# Reading the interface between a minibinder and an M67 metallopeptidase

Our target was an M67 family metallopeptidase from Chloroflexota, or possibly one domain of it. The site ran from the face of a helix, past an acidic strand residue, to loops rich in aromatic side chains and proline.

Target sequence: MTNFYLNLGTYTEICSHAASQSSAEVCGLIGGCWKPFDRAAFGEQVISIPNIAAQPEVTFLMEPRAQVQAMTRFAKAGLDTIGIFHSHPKGMDRPSQTDIRECAYPDVIFLIVCPAIYAEWTAERPPTINGMVMTAWRIRNGEATAVTIKVSE

Starting binder, 81 residues: MTFEEVKEKYPKIGYIVEQLGKEFGGQDALRAYILRMKQIEQVAEQIEKILPDVSNEEKQKVYEAAVEYLREKLEEYLAKL

Here is the predicted structure of the unmutated complex.
């Protein structure tokens, strides 16, 4: 079982970005480091990417050139692309069937940012920032399994 | 731990990682980055499979050396595009 670590500044940046766009899904990539034998992954950089979906209020499609540019920036910083995030501005705290079916990246951490009012409360839930909370998932064989987010600071 | 030390101490892991490093060819940059994502998952899986009795601390050192070697091979490939 892997914990996904983010510092508070990075977590706040993502939540605030999602909160600023209540009518459209925001999305982007997270650069960081895998530590599989410490059962950890560390998100270190965030790059938001334009959502070019035809219906951005309910779906996302990351602009392809910006995706490559983000991955290149991560690589130059010595990081791997380890996470993909998008928001559900009026939706659930977990991936939809479309999210699961259409995940193009093999084995990254899939992060959902949604209003805290739509999220299940748990003792391990990360902080609510600007009314938003994040959940994390691994998608394998058409199934999403929850990943614990640890926010430090 | 260096990748040369991995090859000496765990030669089966070293061989597998060297073969993974030869997989770059004919891809654009996006596909090369996606290939790397698959490779680093495979490295973790192979270490777990081949070295089940090695401590997690040592496995993590082996993993880090291997993925750094693969990063070097990716960078060499991307420089040729």
């Amino acid at each position: 079982m892997t914990n996904f670590y983010l510092n508070l500044g990075t977590y706040t940046e993502i939540c605030s970005h999602a909160a600023s766009q209540s009518s459209a899904e925001v999305c982007g990539l997270i650069g960081g480091c895998w530590k599989p034998f410490d059962r950890a992954a560390f998100g270190e950089q965030v790059i938001s990417i334009p959502n070019i979906a035809a219906q951005p209020e309910v779906t996302f499609l990351m602009e392809p050139r910006a995706q490559v540019q983000a991955m290149t920036r991560f690589a130059k910083a010595g990081l791997d692309t380890i996470g993909i995030f998008h928001s559900h501005p009026k939706g659930m705290d977990r991936p939809s069937q479309t999210d699961i079916r259409e995940c193009a990246y093999p084995d990254v951490i899939f992060l959902i940012v949604c209003p805290a009012i739509y999220a299940e409360w748990t003792a391990e839930r990360p902080p609510t920032i600007n009314g938003m909370v994040m959940t994390a998932w691994r998608i394998r064989n058409g199934e999403a399994t929850a990943v614990t987010i640890k926010v430090s600071e | 731990m260096t990748f040369e030390e991995v090859k000496e101490k765990y030669p089966k892991i070293g061989y597998i990682v060297e073969q993974l490093g030869k997989e770059f060819g004919g891809q654009d940059a996006l596909r090369a980055y996606i290939l790397r994502m698959k490779q680093i998952e495979q490295v973790a899986e192979q270490i777990e499979k081949i070295l089940p009795d090695v401590s997690n601390e040592e496995k993590q050192k082996v993993y880090e050396a291997a993925v750094e070697y693969l990063r070097e091979k990716l960078e060499e490939y991307l420089a040729k595009l």

Every structure and every effect on binding here came from computation, and none from experiment.

The binder's third helix lay across target V68, M71 and T72 and continued past target Y105, P106 and D80. Its third and fourth helices together enclosed the target's W34, K35, P36 and F37. In each trial, a script made swaps in the parent, the best design up to that point.

## The target helix and the acidic residues

Applied to the starting binder, Y33F/E41A was predicted to be beneficial for binding in trial 1. Binder F33 gave up the tyrosine's hydrogen bond to target T72 but still rested against M71 and T72. Binder E41 had formed a salt bridge with target R140 while sitting near the like charge of D107. Alanine removed both interactions and still touched D107, and binder M37 gained target V108. Relief of repulsion may have helped, though neither swap was tested alone. Both were carried forward in the new parent.

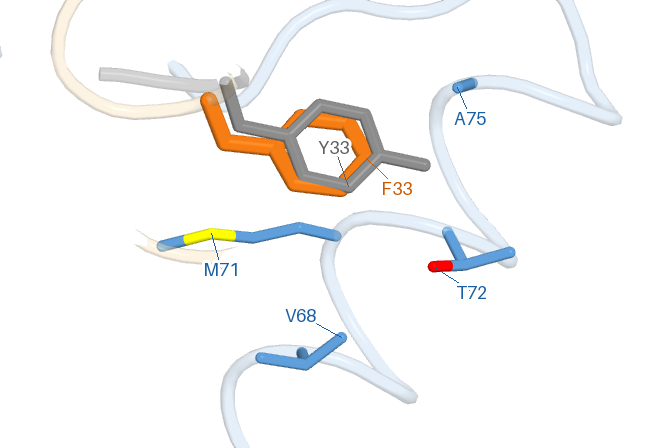
Y33F beside target V68, M71, T72 and A75, with the old side chain gray, the new one orange and target residues blue. Each close-up shows one of several predicted models, with close polar atoms joined by dashes; some don't hold up in repeat predictions, and the text doesn't count them.

In trial 2, the R36Q/R71L swaps greatly reduced predicted affinity. In the parent, both binder arginines formed salt bridges with target D80. Glutamine still hydrogen-bonded to it, but leucine found no lasting partner. The binder shifted, its I34 leaving target Y105 and its M37 leaving target M71 and V108. Positive charge around D80 probably helped hold the helices in place.

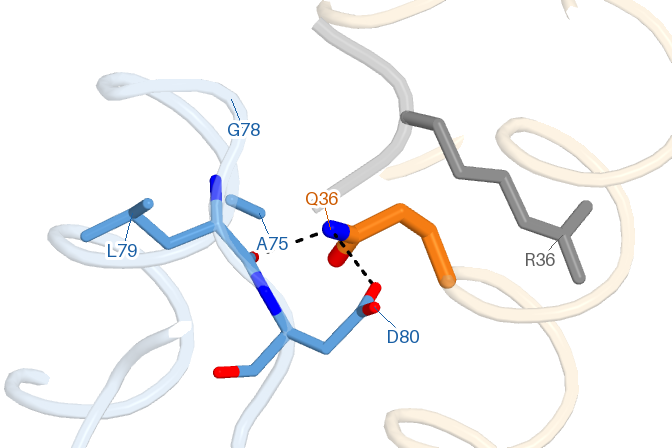
R36Q near target A75, G78, L79 and D80, with the old binder laid onto the new pose.

Consider trial 3, R36Y/Q60I. Relative to the parent, computed affinity was sharply lowered. Binder R36 had paired with target D80, while binder Q60 had touched target K35 and hydrogen-bonded to the backbone of F37. Tyrosine lacks the charge, and an isoleucine side chain cannot make that bond. The variant could not be placed reliably, so its own contacts were unknown.

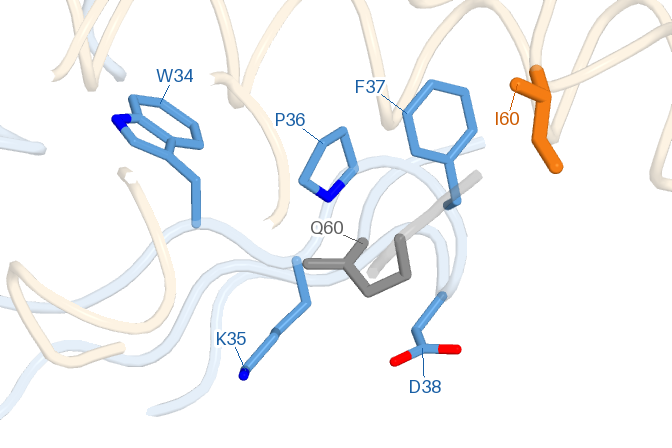
Q60I near target W34 through D38, with the variant laid onto the parent's pose.

One would expect the K59V/R71A variant of trial 4 to bind far more weakly than the parent. Binder K59 had lain against the ring of target F37, and binder R71 had reached target D80. No trustworthy complex emerged, but both replacements were short and uncharged, and plausibly fell short of those partners.

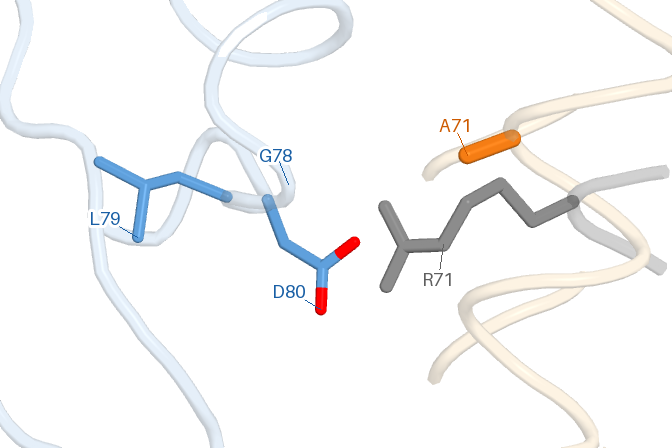
R71A beside target G78, L79 and D80.

## The hydrophobic center and the phenylalanine loop

In trial 5, M37W/N56W was predicted to be highly detrimental to binding. Binder W37 kept methionine's contacts with target M71, T81, Y105 and V108 and added I84, while binder W56 stayed against target F37. However, binder L30 moved from target M71 to Q67, and binder R71 lost its salt bridge to target D80. The extra bulk may have disturbed the surrounding fit.

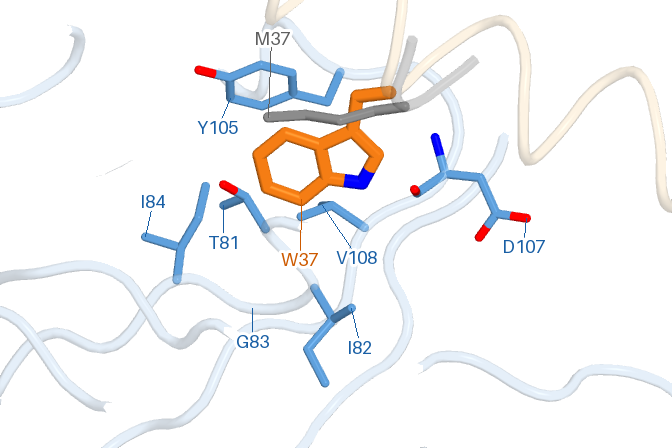
M37W among target T81, I82, G83, I84, Y105, D107 and V108.

The I47M/E48W swaps of trial 6 cut predicted affinity severely. Both original binder residues, on the third helix, had leaned against target F37. A flexible methionine and a large tryptophan may have fitted poorly around that ring, but the modelled placement was too uncertain to show it.

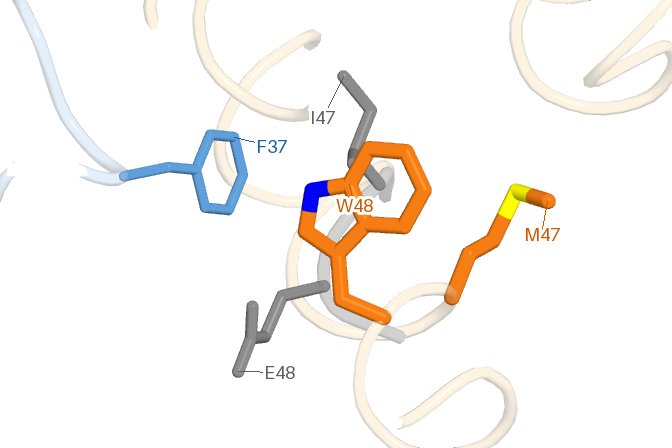
E48W and I47M beside target F37, with the variant laid onto the parent's pose.

Take R36H/Q60E, in trial 7. Computed affinity fell far below the parent's, and no dependable binding arrangement was found. Histidine, shorter than arginine and mostly neutral, was probably a poor partner for target D80. Glutamate kept the shape of binder Q60 but lacked the amide hydrogens to donate to the backbone of target F37. Their separate effects remained unresolved.

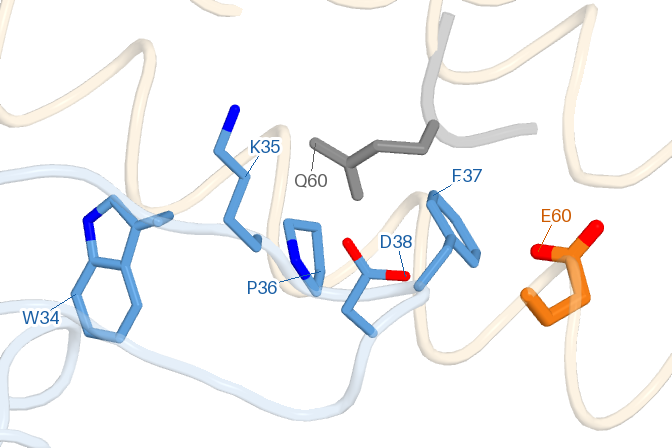
Q60E near target W34 through D38, with the variant laid onto the parent's pose.

One would expect the trial 8 variant, Y63I/E64L, to bind much less tightly than the parent. On the binder's fourth helix, Y63 had spanned target W34, P36 and F37, and E64 had formed a salt bridge with target K35. The variant's position was uncertain. Aliphatic side chains presumably replaced neither the broad ring nor the complementary charge.

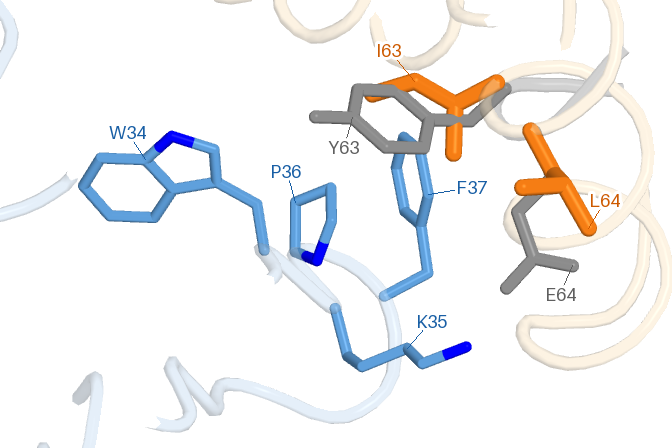
Y63I and E64L near target W34, K35, P36 and F37, with the variant laid onto the parent's pose.

Applied to the parent in trial 9, F33M/Q60I was predicted to harm binding substantially. Binder M33 retained target M71 and T72 and added V68. Binder I60 touched target F37 but lost K35 and the backbone hydrogen bond. Binder N56 traded its packing against target F37 for a bond to that backbone, and binder Y63 lost target W34. A looser fit at the loop, or the missing ring at binder position 33, could have been responsible.

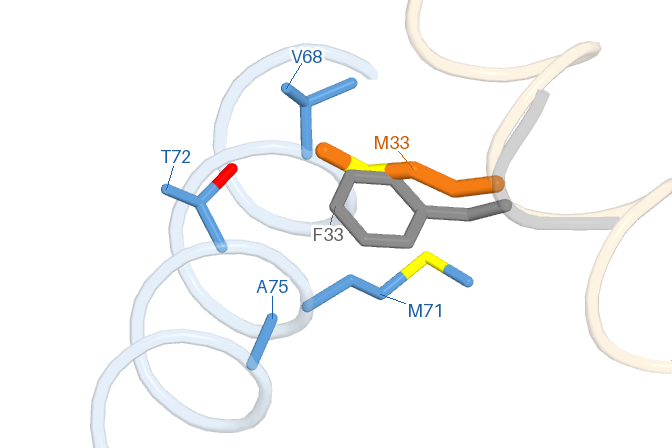
F33M beside target V68, M71, T72 and A75.

In trial 10, the N56M/K59V swaps greatly reduced modelled affinity. Both original binder residues had touched target F37, and neither replacement stayed in contact with the target. Binder Q60 also lost target K35 and its backbone bond to F37, and binder Y63 lost target W34. This end of the fourth helix seemed to have peeled away despite becoming more hydrophobic.

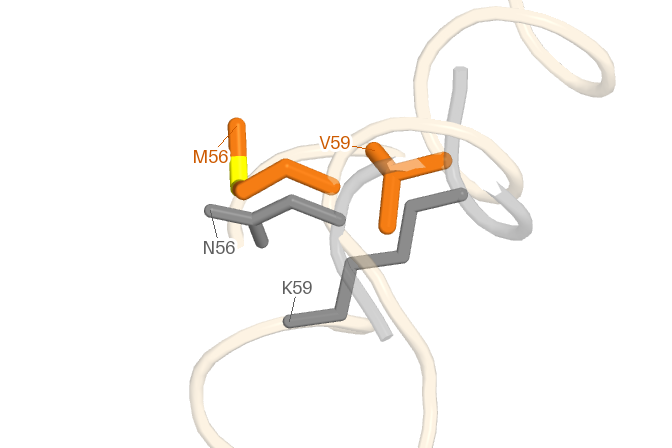
N56M and K59V, with the old binder laid onto the new pose and no target residue close enough to be drawn.

## The center and its neighbors

Consider M37F/R71K, in trial 11. Predicted affinity was lowered relative to the parent. The new binder phenylalanine met the same target residues as methionine had. Lysine kept the positive charge but lost the salt bridge to target D80, only grazing A75 and G78. Binder L30 gained target Q67, while binder I40 lost target W34. Arginine's reach may have mattered as well as its charge, though the new ring could also have contributed.

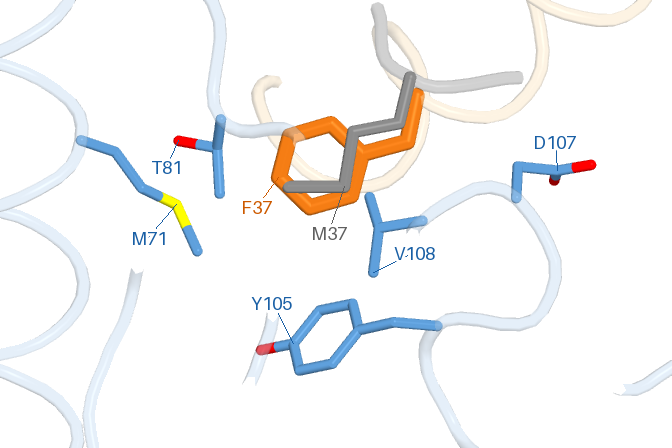
M37F among target M71, T81, Y105, D107 and V108.

One would expect M37I/R71P, from trial 12, to bind far more weakly than the parent. Isoleucine put a shorter, branched side chain into the hydrophobic center, though no credible complex showed how it sat. Proline removed a binder arginine that had paired with target D80 and may also have distorted the fourth helix, making it the likelier cause.

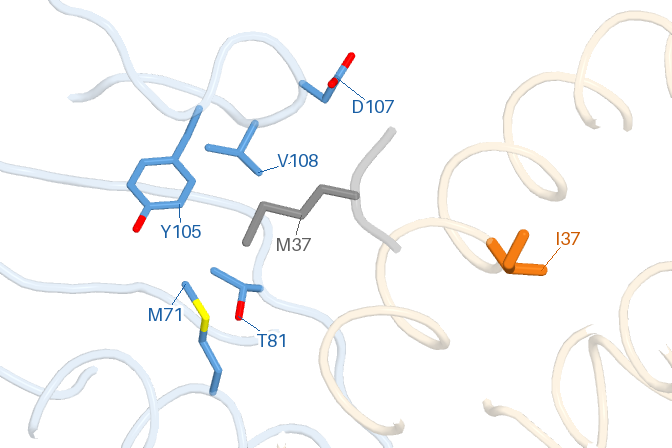
M37I near target M71, T81, Y105, D107 and V108, with the variant laid onto the parent's pose.

In trial 13, I40P/Q60D was predicted to be roughly neutral for binding, and the parent was retained. Binder P40 kept target W34 but lost D80. Binder D60 only brushed target K35 and F37, without the backbone hydrogen bond. Elsewhere, binder A29 met target V68, binder L30 moved from target M71 to Q67, and binder E45 formed a salt bridge with target R140. These contacts may have compensated, and the bond from binder Q60 appeared dispensable in this setting.

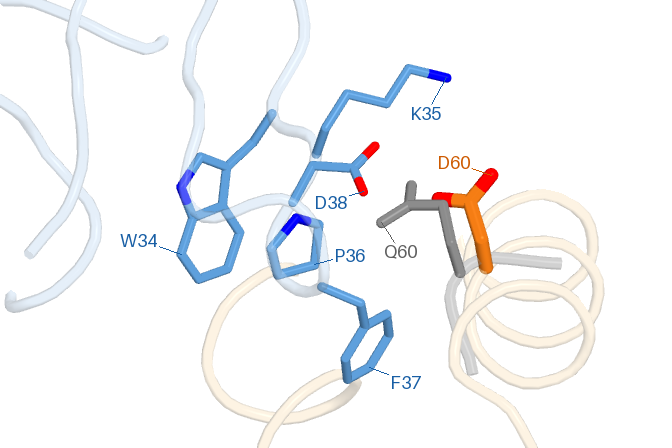
Q60D near target W34 through D38.

The F33D/N56M swaps in trial 14 steeply reduced computed affinity. Binder D33 kept target M71 but lost T72, while binder M56 touched target F37 as asparagine had. Binder M37 lost target M71, although binder A29, L30 and R71 gained target V68, Q67 and G78, respectively. Placing a carboxylate against a largely nonpolar helix face was probably costly.

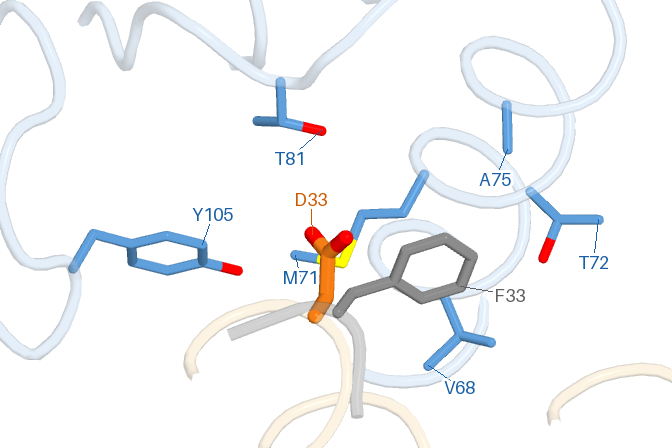
F33D near target V68, M71, T72, A75, T81 and Y105.

## The center and the edges

Consider trial 15, M37I/E75L. Predicted affinity was raised relative to the parent. Binder I37 kept target Y105 and V108 but gave up M71 and T81, and binder L30 also left target M71. Binder E75 had had no stable partner, whereas leucine settled against target A75 and K76, and binder R71 added target A75 and G78. The new nonpolar contact may have extended the interface, though its share was not isolated. Both swaps were carried forward, and their success pointed further toward proline as the problem in trial 12.

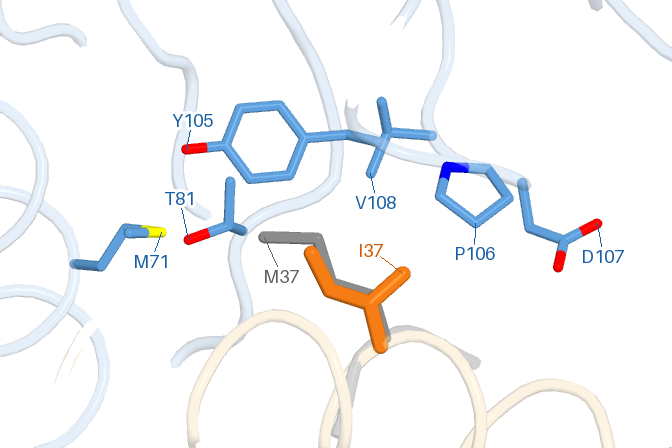
M37I among target M71, T81, Y105, P106, D107 and V108.

One would expect the K38Y/A44Y variant of trial 16 to bind much more weakly than this new parent. Binder K38 had rested on target P106, and binder A44 on target P36. Tyrosine often stacks well on proline, but there may have been no room for a ring where alanine had fitted. Without a reliable placement, that remained a guess.

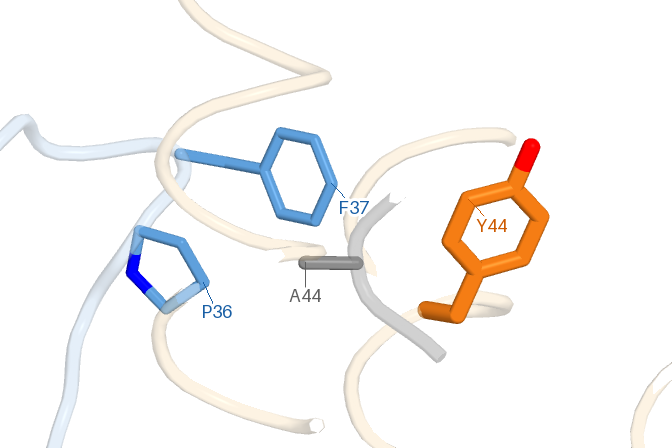
A44Y beside target P36 and F37, with the variant laid onto the parent's pose.

Applied to the parent in trial 17, R31Q/E48N was predicted to leave binding about the same, and was not kept. Binder position 31 had no persistent target contact before or after. Binder N48 touched target F37 as glutamate had, suggesting that this contact needed no charge, and binder I37 picked up target D107.

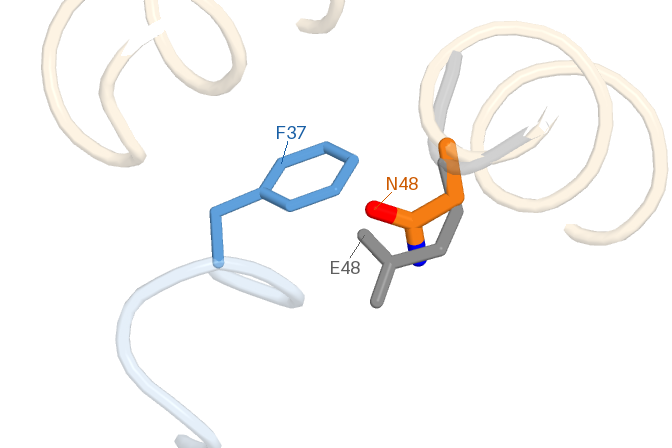
E48N beside target F37.

## The whole interface

The best design came from trial 15. It carried Y33F/M37I/E41A/E75L, had a confidently modelled interface, and was predicted to bind better than the starting binder.

Final sequence: MTFEEVKEKYPKIGYIVEQLGKEFGGQDALRAFILRIKQIAQVAEQIEKILPDVSNEEKQKVYEAAVEYLREKLLEYLAKL

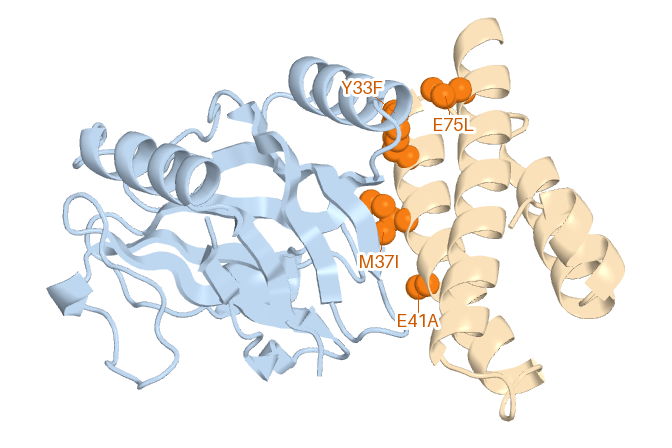
The final complex, with the target pale blue, the binder pale orange and the side chains that differ from the start as orange spheres.

So what did this target want? Because swaps came in pairs, the preferences at single positions were inferences. The predictions favored arginines at binder positions 36 and 71, both paired with target D80. Every variant that replaced either fared worse, even with lysine at 71.

They also favored nonpolar side chains of fitting size: binder F33 against target M71 and T72, binder I37 against target Y105 and V108, and binder L75 against target A75 and K76. Beside target D107, they favored a small, uncharged residue at binder position 41.

At the target's W34 to F37 stretch, they favored keeping binder Y63 across the rings, binder E64 opposite target K35, a small residue at binder position 44, and binder I47, N56 and K59 around target F37. Binder positions 40, 48 and 60 tolerated some change, although most variants at 60 fared badly.

The changes to avoid, by these predictions, were large aromatics at binder positions 37, 44 and 48, an acid at 33, proline at 71, and hydrophobic replacements for the charged residues that already had partners at target D80 and K35.